# Substitutions in a minibinder against a Spo0A domain protein

The target was a protein from Erysipelotrichales containing the C-terminal domain of sporulation initiation factor Spo0A. Its site combined helical surfaces with neighboring loops.

Target sequence: MEKEIERKSLYRRVTCELHKIGTPAHIKGHNYLRTAIIKMYEDATYHGNMMKRLYPDVADEYETNVSCVERGIRNAIEVAWSRGNLAILEEIFGNTISYSKTKPTNSEFIAMIVDRLKLEDLE

Starting binder, 90 residues: NEFFDYLREFRRRFEPHFDNFGDVVDLFRRRVANLDWDISDDDFERIFSEYRSIFDEFLDELERYDEDLAREYDRALVALFNLFTRMYNQ

Modelled complex:
């Protein structure tokens, strides 16, 4: 029960972060990305295991495949990066984003959101 | 090997619809043929994402011309990259 209440709160927190960034809520990649962030937040061993664990586990949850999960997440990040709120992206990824035009990898993006959520937990 | 047989057929099926498609497929083929499978997950993920993104650009182009062919290409592309993932996860 306590774990399920905490997961519902985490779900809302992640959804809020993705909304701020400007990932489109209506595409499959938004759901994959939210689920991937939650999984990595709850189990840090997903970091460095994108292809072996994270993508397969998300794919199993949505009854799809690794290729579709990777593409969906990449597209969601691409939309956020190309159309995104620069101020919010700089807040999440730091001030150096204005000098870097390189979109983060799926792994980097997910890890940065997880770190942000973990820091909020420290208050 | 099943991946390389599939890649050859993939090239044959879709090369007539694009400029430079054969060159891109050949680059991917050589990259995979030369992979050291003791590769880290992060490095494999980067290669996967790099080539998947390139082939998705061809999909985007095809969607503007022929939605049925684009769906056929998309299905074939998903199958190709599933075979690629299986090579890594053995």
């Amino acid at each position: 029960m306590e774990k399920e209440i905490e997961r519902k709160s985490l779900y809302r927190r992640v959804t809020c972060e993705l909304h701020k960034i400007g990932t489109p809520a209506h595409i499959k990649g938004h759901n994959y990305l939210r689920t991937a962030i939650i999984k990595m937040y709850e189990d840090a061993t997903y970091h460095g295991n994108m292809m072996k664990r994270l993508y397969p586990d998300v794919a199993d949850e949505y009854e799809t495949n690794v290729s579709c999960v990777e593409r969906g997440i990449r597209n969601a990040i691409e939309v956020a990066w190309s159309r995104g709120n620069l101020a919010i992206l700089e807040e999440i990824f730091g001030n150096t984003i204005s000098y870097s035009k390189t979109k983060p990898t799926n792994s980097e993006f997910i890890a940065m959101i997880v770190d942000r959520l973990k820091l909020e937990d420290l208050e | 090997n099943e991946f390389f047989d599939y890649l050859r057929e993939f090239r044959r099926r879709f090369e007539p619809h694009f400029d430079n498609f054969g060159d891109v497929v050949d680059l991917f083929r050589r990259r995979v043929a030369n992979l050291d499978w003791d590769i880290s997950d992060d490095d494999f993920e980067r290669i996967f994402s790099e080539y998947r993104s390139i082939f998705d650009e061809f999909l985007d182009e095809l969607e503007r011309y022929d939605e049925d062919l684009a769906r056929e290409y998309d299905r074939a592309l998903v199958a190709l990259f599933n075979l690629f993932t299986r090579m890594y996860n053995q």

One part of the target site comprised the Gly48–Lys52 loop, including Met50 and Met51, and nearby Tyr55. A more polar part ran from Asn65 into a helix bearing Ser67, Cys68, Glu70, Arg71 and Arg74. The binder faced the site with helices 3 and 4.

All structures and all effects of sequence changes were computed predictions, not measurements. Each mutant was made from, and compared with, the baseline, meaning the best binder up to that point.

(1) Glu45Met in helix 3, with Val78Ile in helix 4, was expected to hurt greatly. Met45 still lay against target Met50 and Met51 and reached Ser107, but lost the hydrogen bond to Tyr55. Ile78 rested on target Cys68, which valine had only grazed. The missing bond may have mattered, but the two substitutions' effects could not be separated.

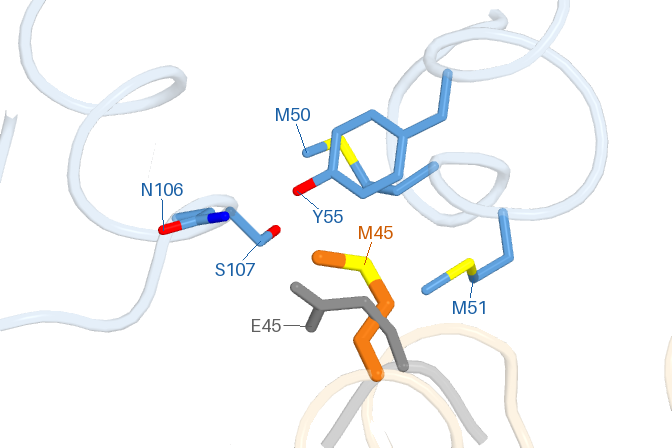
Glu45Met is shown with the old side chain in gray, the new in orange, and target Met50, Met51, Tyr55, Asn106 and Ser107 in blue. Dashes in these pictures mark polar contacts in a single prediction; a bond that most other predictions lack is treated as absent in the text.

(2) For Phe48Leu in helix 3, the predicted effect was strongly negative. Phe48 had rested against target Met51, Ser67 and Glu70, bridging both parts of the site, and the mutant could not be placed reliably on the target. Leucine probably lacked the size and flat surface to replace the ring.

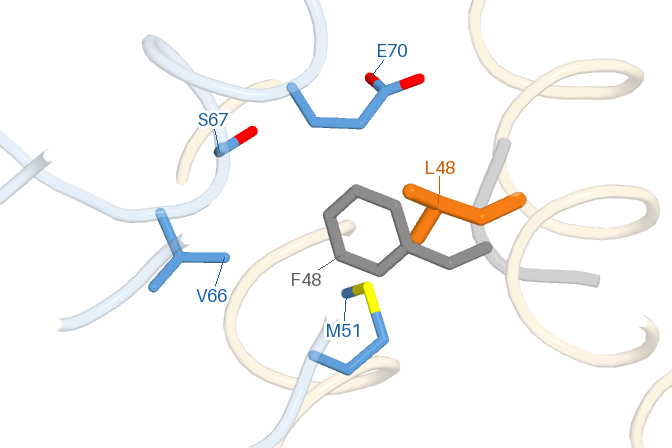
Phe48Leu is shown with target Met51, Val66, Ser67 and Glu70.

(3) Phe44Tyr in helix 3 and Asn82Asp in helix 4 together had a neutral predicted effect and were not kept. Tyr44 preserved the aromatic contact with target Met51, while Asp82 gave up the contact with target Asn65. The added hydroxyl and the lost contact appeared tolerable in combination.

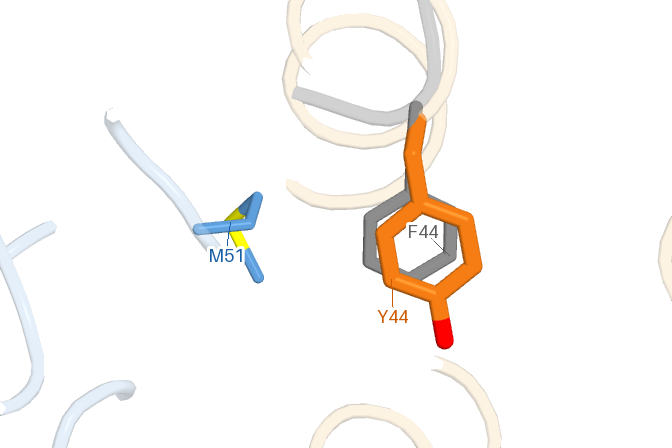
Phe44Tyr is shown beside target Met51.

(4) Phe81Val in helix 4 was expected to hurt. Valine sat more closely against target Ser67 than phenylalanine had, and binder Arg52 gained polar contacts with target Ser67 and Glu70, but binder Phe48 lost touch with Ser67. The large ring may have helped position its neighbors within the binder.

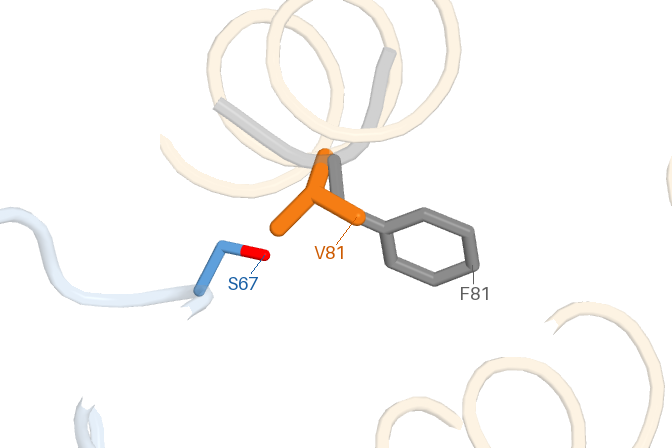
Phe81Val is shown beside target Ser67.

(5) The predicted effect of Tyr88Lys in helix 4 was strongly negative. Tyrosine had lain against target Met51 and Lys52, whereas lysine found no lasting partner, and binder Asp41 no longer nestled against target Met50. A ring plausibly suited these long target side chains better than a flexible positive group near Lys52.

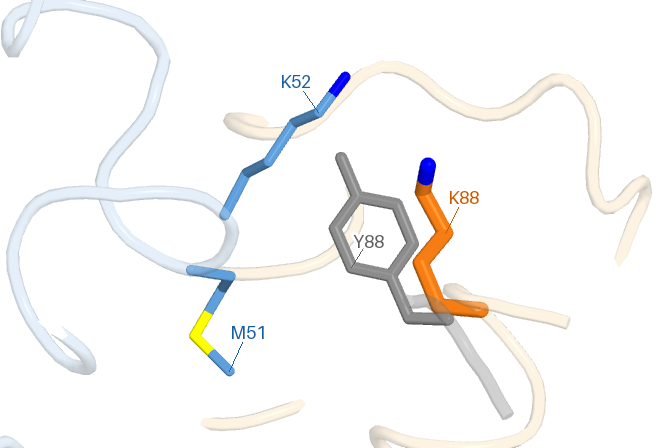
Tyr88Lys is shown with target Met51 and Lys52.

(6) Glu45Asp and Asp56His, both in helix 3, were expected to hurt severely. Glu45 had hydrogen-bonded to target Tyr55, and Asp56 had formed salt bridges with target Arg71 and Arg74. No dependable binding arrangement emerged for the mutant. Shorter reach at position 45, lost charge at 56, or both could have been responsible.

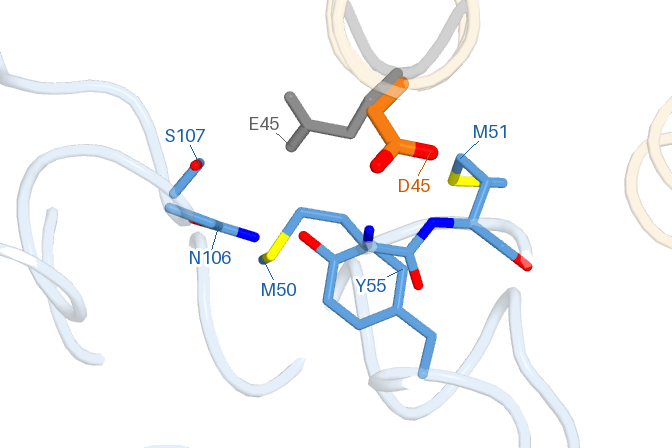
Glu45Asp is laid onto the earlier design's pose, with target Met50, Met51, Tyr55, Asn106 and Ser107.

(7) Asp56Ser alone had a large negative predicted effect. Serine could not form the salt bridges to target Arg71 and Arg74, and the binder's placement became uncertain. In this baseline, where binder Arg52 also lay near those arginines, the acid may have offset a cluster of positive charge.

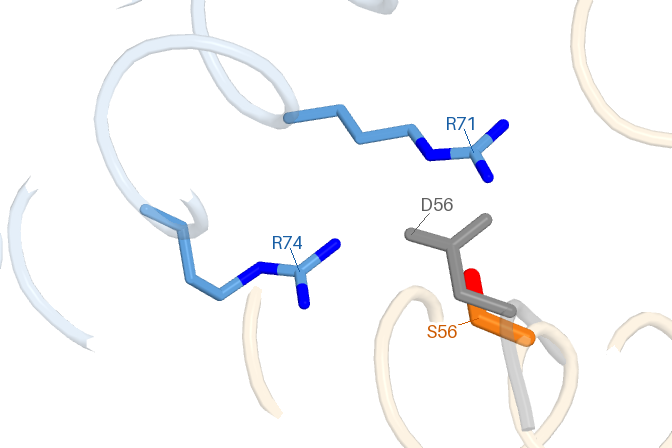
Asp56Ser is shown with target Arg71 and Arg74.

(8) Glu45Gln was expected to hurt greatly. Glutamine retained both the contacts with target Met50 and Met51 and the hydrogen bond to Tyr55, so the contacts did not explain the result. Because the two side chains are similar in shape, the negative charge itself may have mattered.

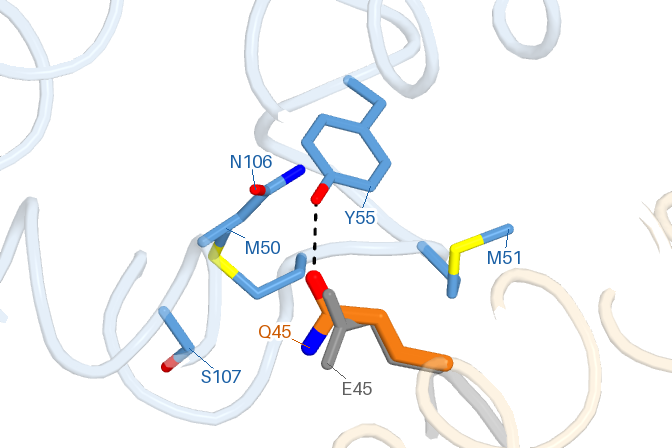
Glu45Gln is shown with target Met50, Met51, Tyr55, Asn106 and Ser107.

(9) With Val78Leu in helix 4, the predicted effect was negative. Leucine pressed against target Ser67 and Cys68, which valine had only brushed, while binder Asp56 lost its close fit against target Arg71. The extra bulk may have shifted the neighboring interface.

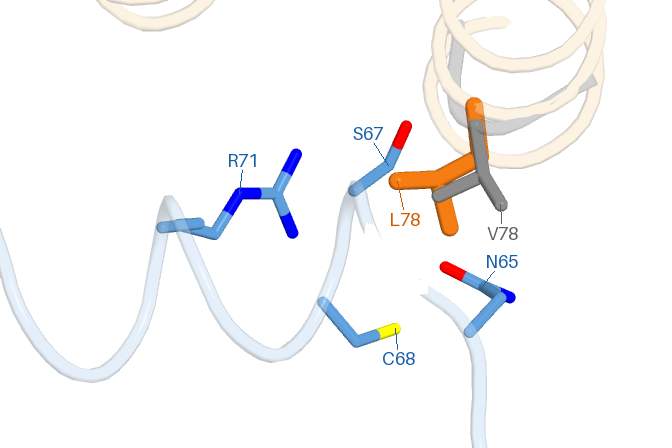
Val78Leu is shown with target Asn65, Ser67, Cys68 and Arg71.

(10) Thr85Ala in helix 4 was expected to help, and this mutant became the baseline. Threonine had skimmed target Met51 and Val66, whereas alanine settled against Val66. Binder Asn82 gained hydrogen bonds to target Asn65 and the Ser67 backbone, and binder Arg52 also bonded to that backbone, although binder Phe48 lost its Ser67 contact. A small, helix-favoring residue probably let helix 4 seat more closely.

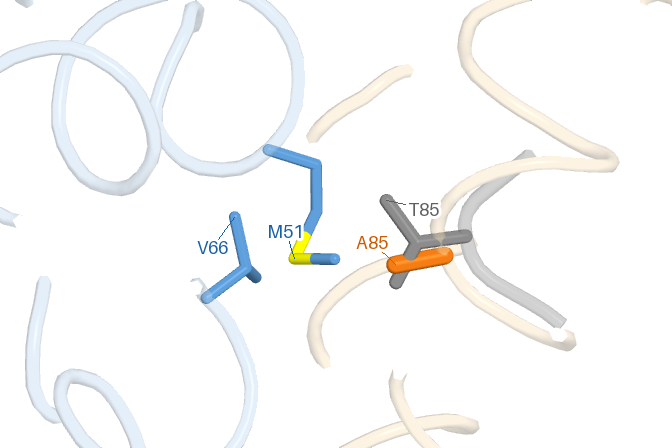
Thr85Ala is shown with target Met51 and Val66.

(11) Val78Asn with Phe81Met, both in helix 4, had a negative predicted effect. Asn78 exchanged valine's nonpolar contact with target Cys68 for a hydrogen bond to Ser67. Met81, like phenylalanine, hardly reached that serine, while binder Phe48 regained contact with it. Either added polarity at 78 or loss of the ring at 81 could have outweighed these gains.

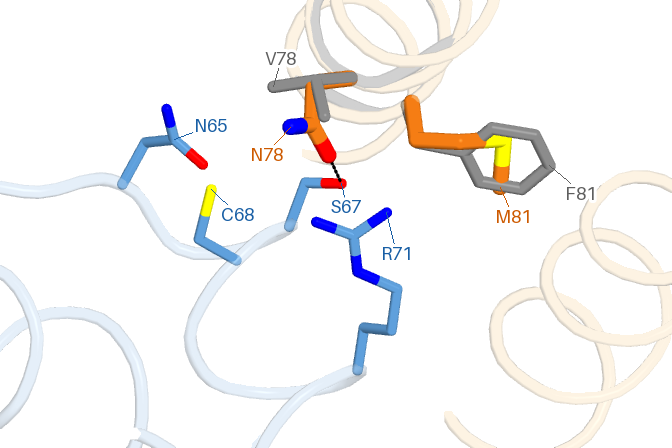
Val78Asn and Phe81Met are shown with target Asn65, Ser67, Cys68 and Arg71.

(12) Asn20Gly, in a binder loop, was expected to make little difference and was not kept. Neither residue made a lasting contact with the target, consistent with a tolerant position outside the interface.

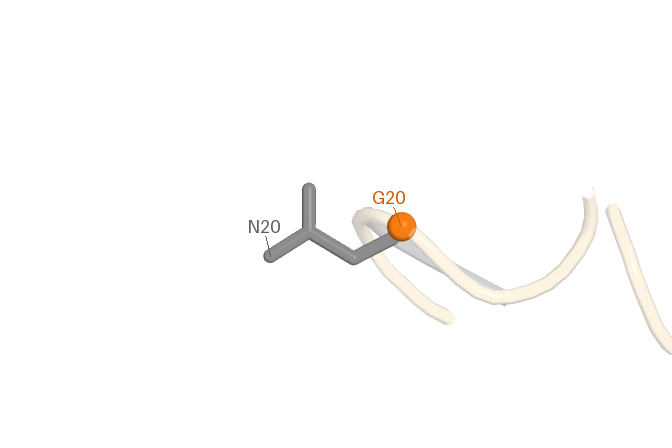
Asn20Gly is shown with no target residue close enough to be drawn.

(13) For Phe44Trp and Glu45Ala in helix 3, the predicted effect was strongly negative. Both original residues had contacted target Met51, and the mutant had no reliable position on the target. Alanine could not hydrogen-bond to target Tyr55, and tryptophan may have crowded the loop. The sensitivity of position 45 offered a sufficient explanation, leaving the role of tryptophan unresolved.

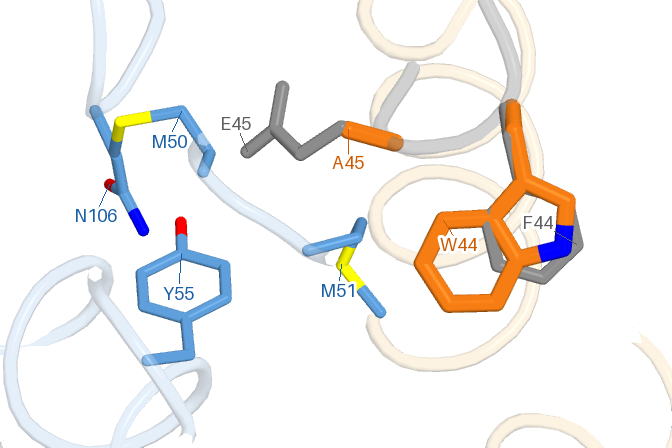
Phe44Trp and Glu45Ala are laid onto the earlier design's pose, with target Met50, Met51, Tyr55 and Asn106.

(14) Asn89Ser in helix 4 had a neutral predicted effect and was not carried forward. Asparagine had hydrogen-bonded to the backbone of target Met51, while the shorter serine only grazed Met51 and Lys52. This bond near the binder's end apparently contributed little.

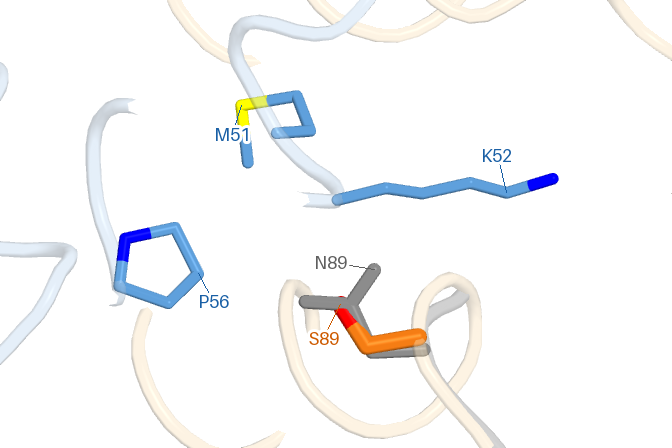
Asn89Ser is shown with target Met51, Lys52 and Pro56.

(15) Arg11Lys in helix 1 and Arg52Ser in helix 3 were together expected to help, and both entered the baseline. Arg52 had hydrogen-bonded to target Ser67 but held a positive charge near target Arg71 and Arg74. Ser52 removed that charge and hydrogen-bonded to Arg74. Position 11 had no lasting target contact before or after, so relief of repulsion was the likelier cause, although neither substitution was tested alone.

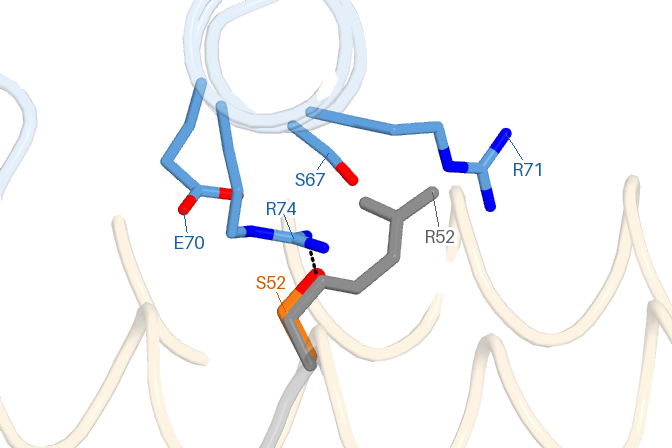
Arg52Ser is shown with target Ser67, Glu70, Arg71 and Arg74.

(16) Asp41Asn with Glu45Gln, both in helix 3, was expected to hurt. Asp41 had hydrogen-bonded to the backbone of target Met50, Met51 and Lys52, but Asn41 kept only the Met51 bond. Gln45 still bonded to target Tyr55. A carboxylate probably suited the loop's backbone NH groups better than an amide, though Glu45Gln had been unfavorable alone and could have explained the decline.

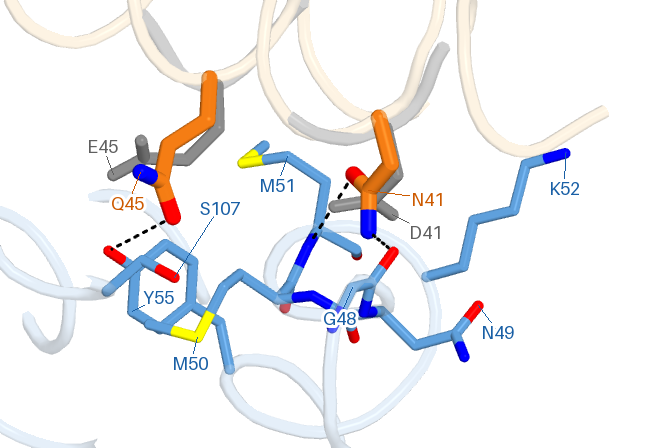
Asp41Asn and Glu45Gln are shown with target Gly48 through Lys52, Tyr55 and Ser107.

(17) Asp56Ser, repeated on the current baseline, had a neutral predicted effect and was not kept. The salt bridges to target Arg71 and Arg74 gave way to glancing contacts. The contrast with mutant 7 suggested that the acid had mainly been needed to offset binder Arg52, although the two baselines also differed at positions 11 and 85.

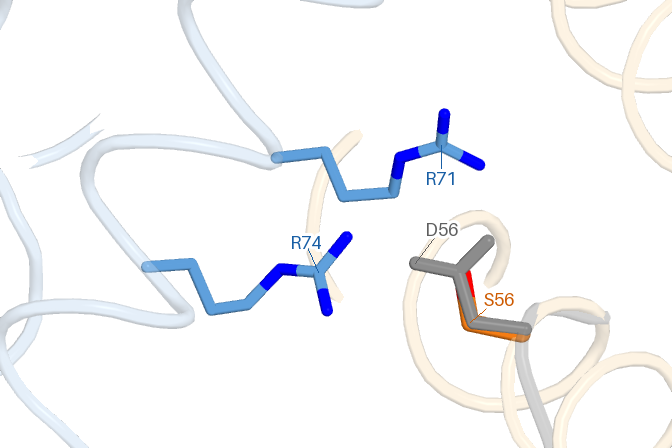
Asp56Ser is shown with target Arg71 and Arg74.

The best design overall was mutant 15, carrying Arg11Lys, Arg52Ser and Thr85Ala. Their combined predicted effect relative to the start was strongly positive, and the interface was modelled with confidence.

Final binder: NEFFDYLREFKRRFEPHFDNFGDVVDLFRRRVANLDWDISDDDFERIFSEYSSIFDEFLDELERYDEDLAREYDRALVALFNLFARMYNQ

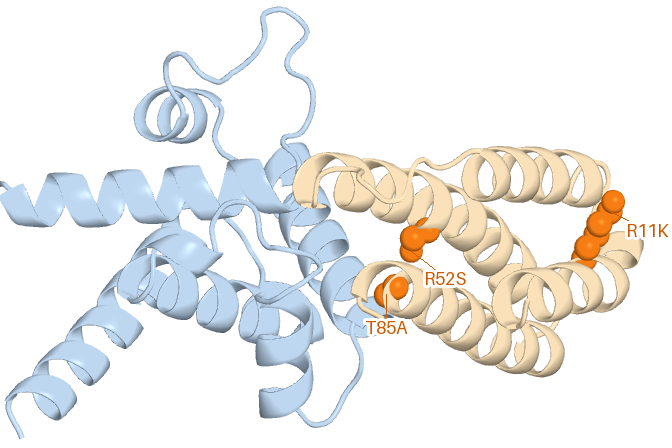
The final complex is shown with the target in pale blue, the binder in pale orange, and side chains that differ from the start as orange spheres.

At the target's methionine loop, the predictions favored acidic and aromatic binder residues: Asp41 against the backbone, Glu45 reaching target Tyr55, and rings at 44, 48 and 88 around target Met51. Along helix 4, they favored a compact valine at 78, phenylalanine at 81 and a small alanine at 85, with Asn82 supplying hydrogen bonds. Opposite target Arg71 and Arg74, they favored a small, neutral polar residue at binder position 52. Binder Asp56 and Asp74 supplied salt bridges there, although Asp56 was dispensable in the final design and Asp74 was never varied.

The predictions argued against replacing binder Glu45, removing the rings at 48, 81 or 88, or enlarging Val78. They also appeared to disfavor positive charge facing the target's arginines, especially without a nearby acid to offset it.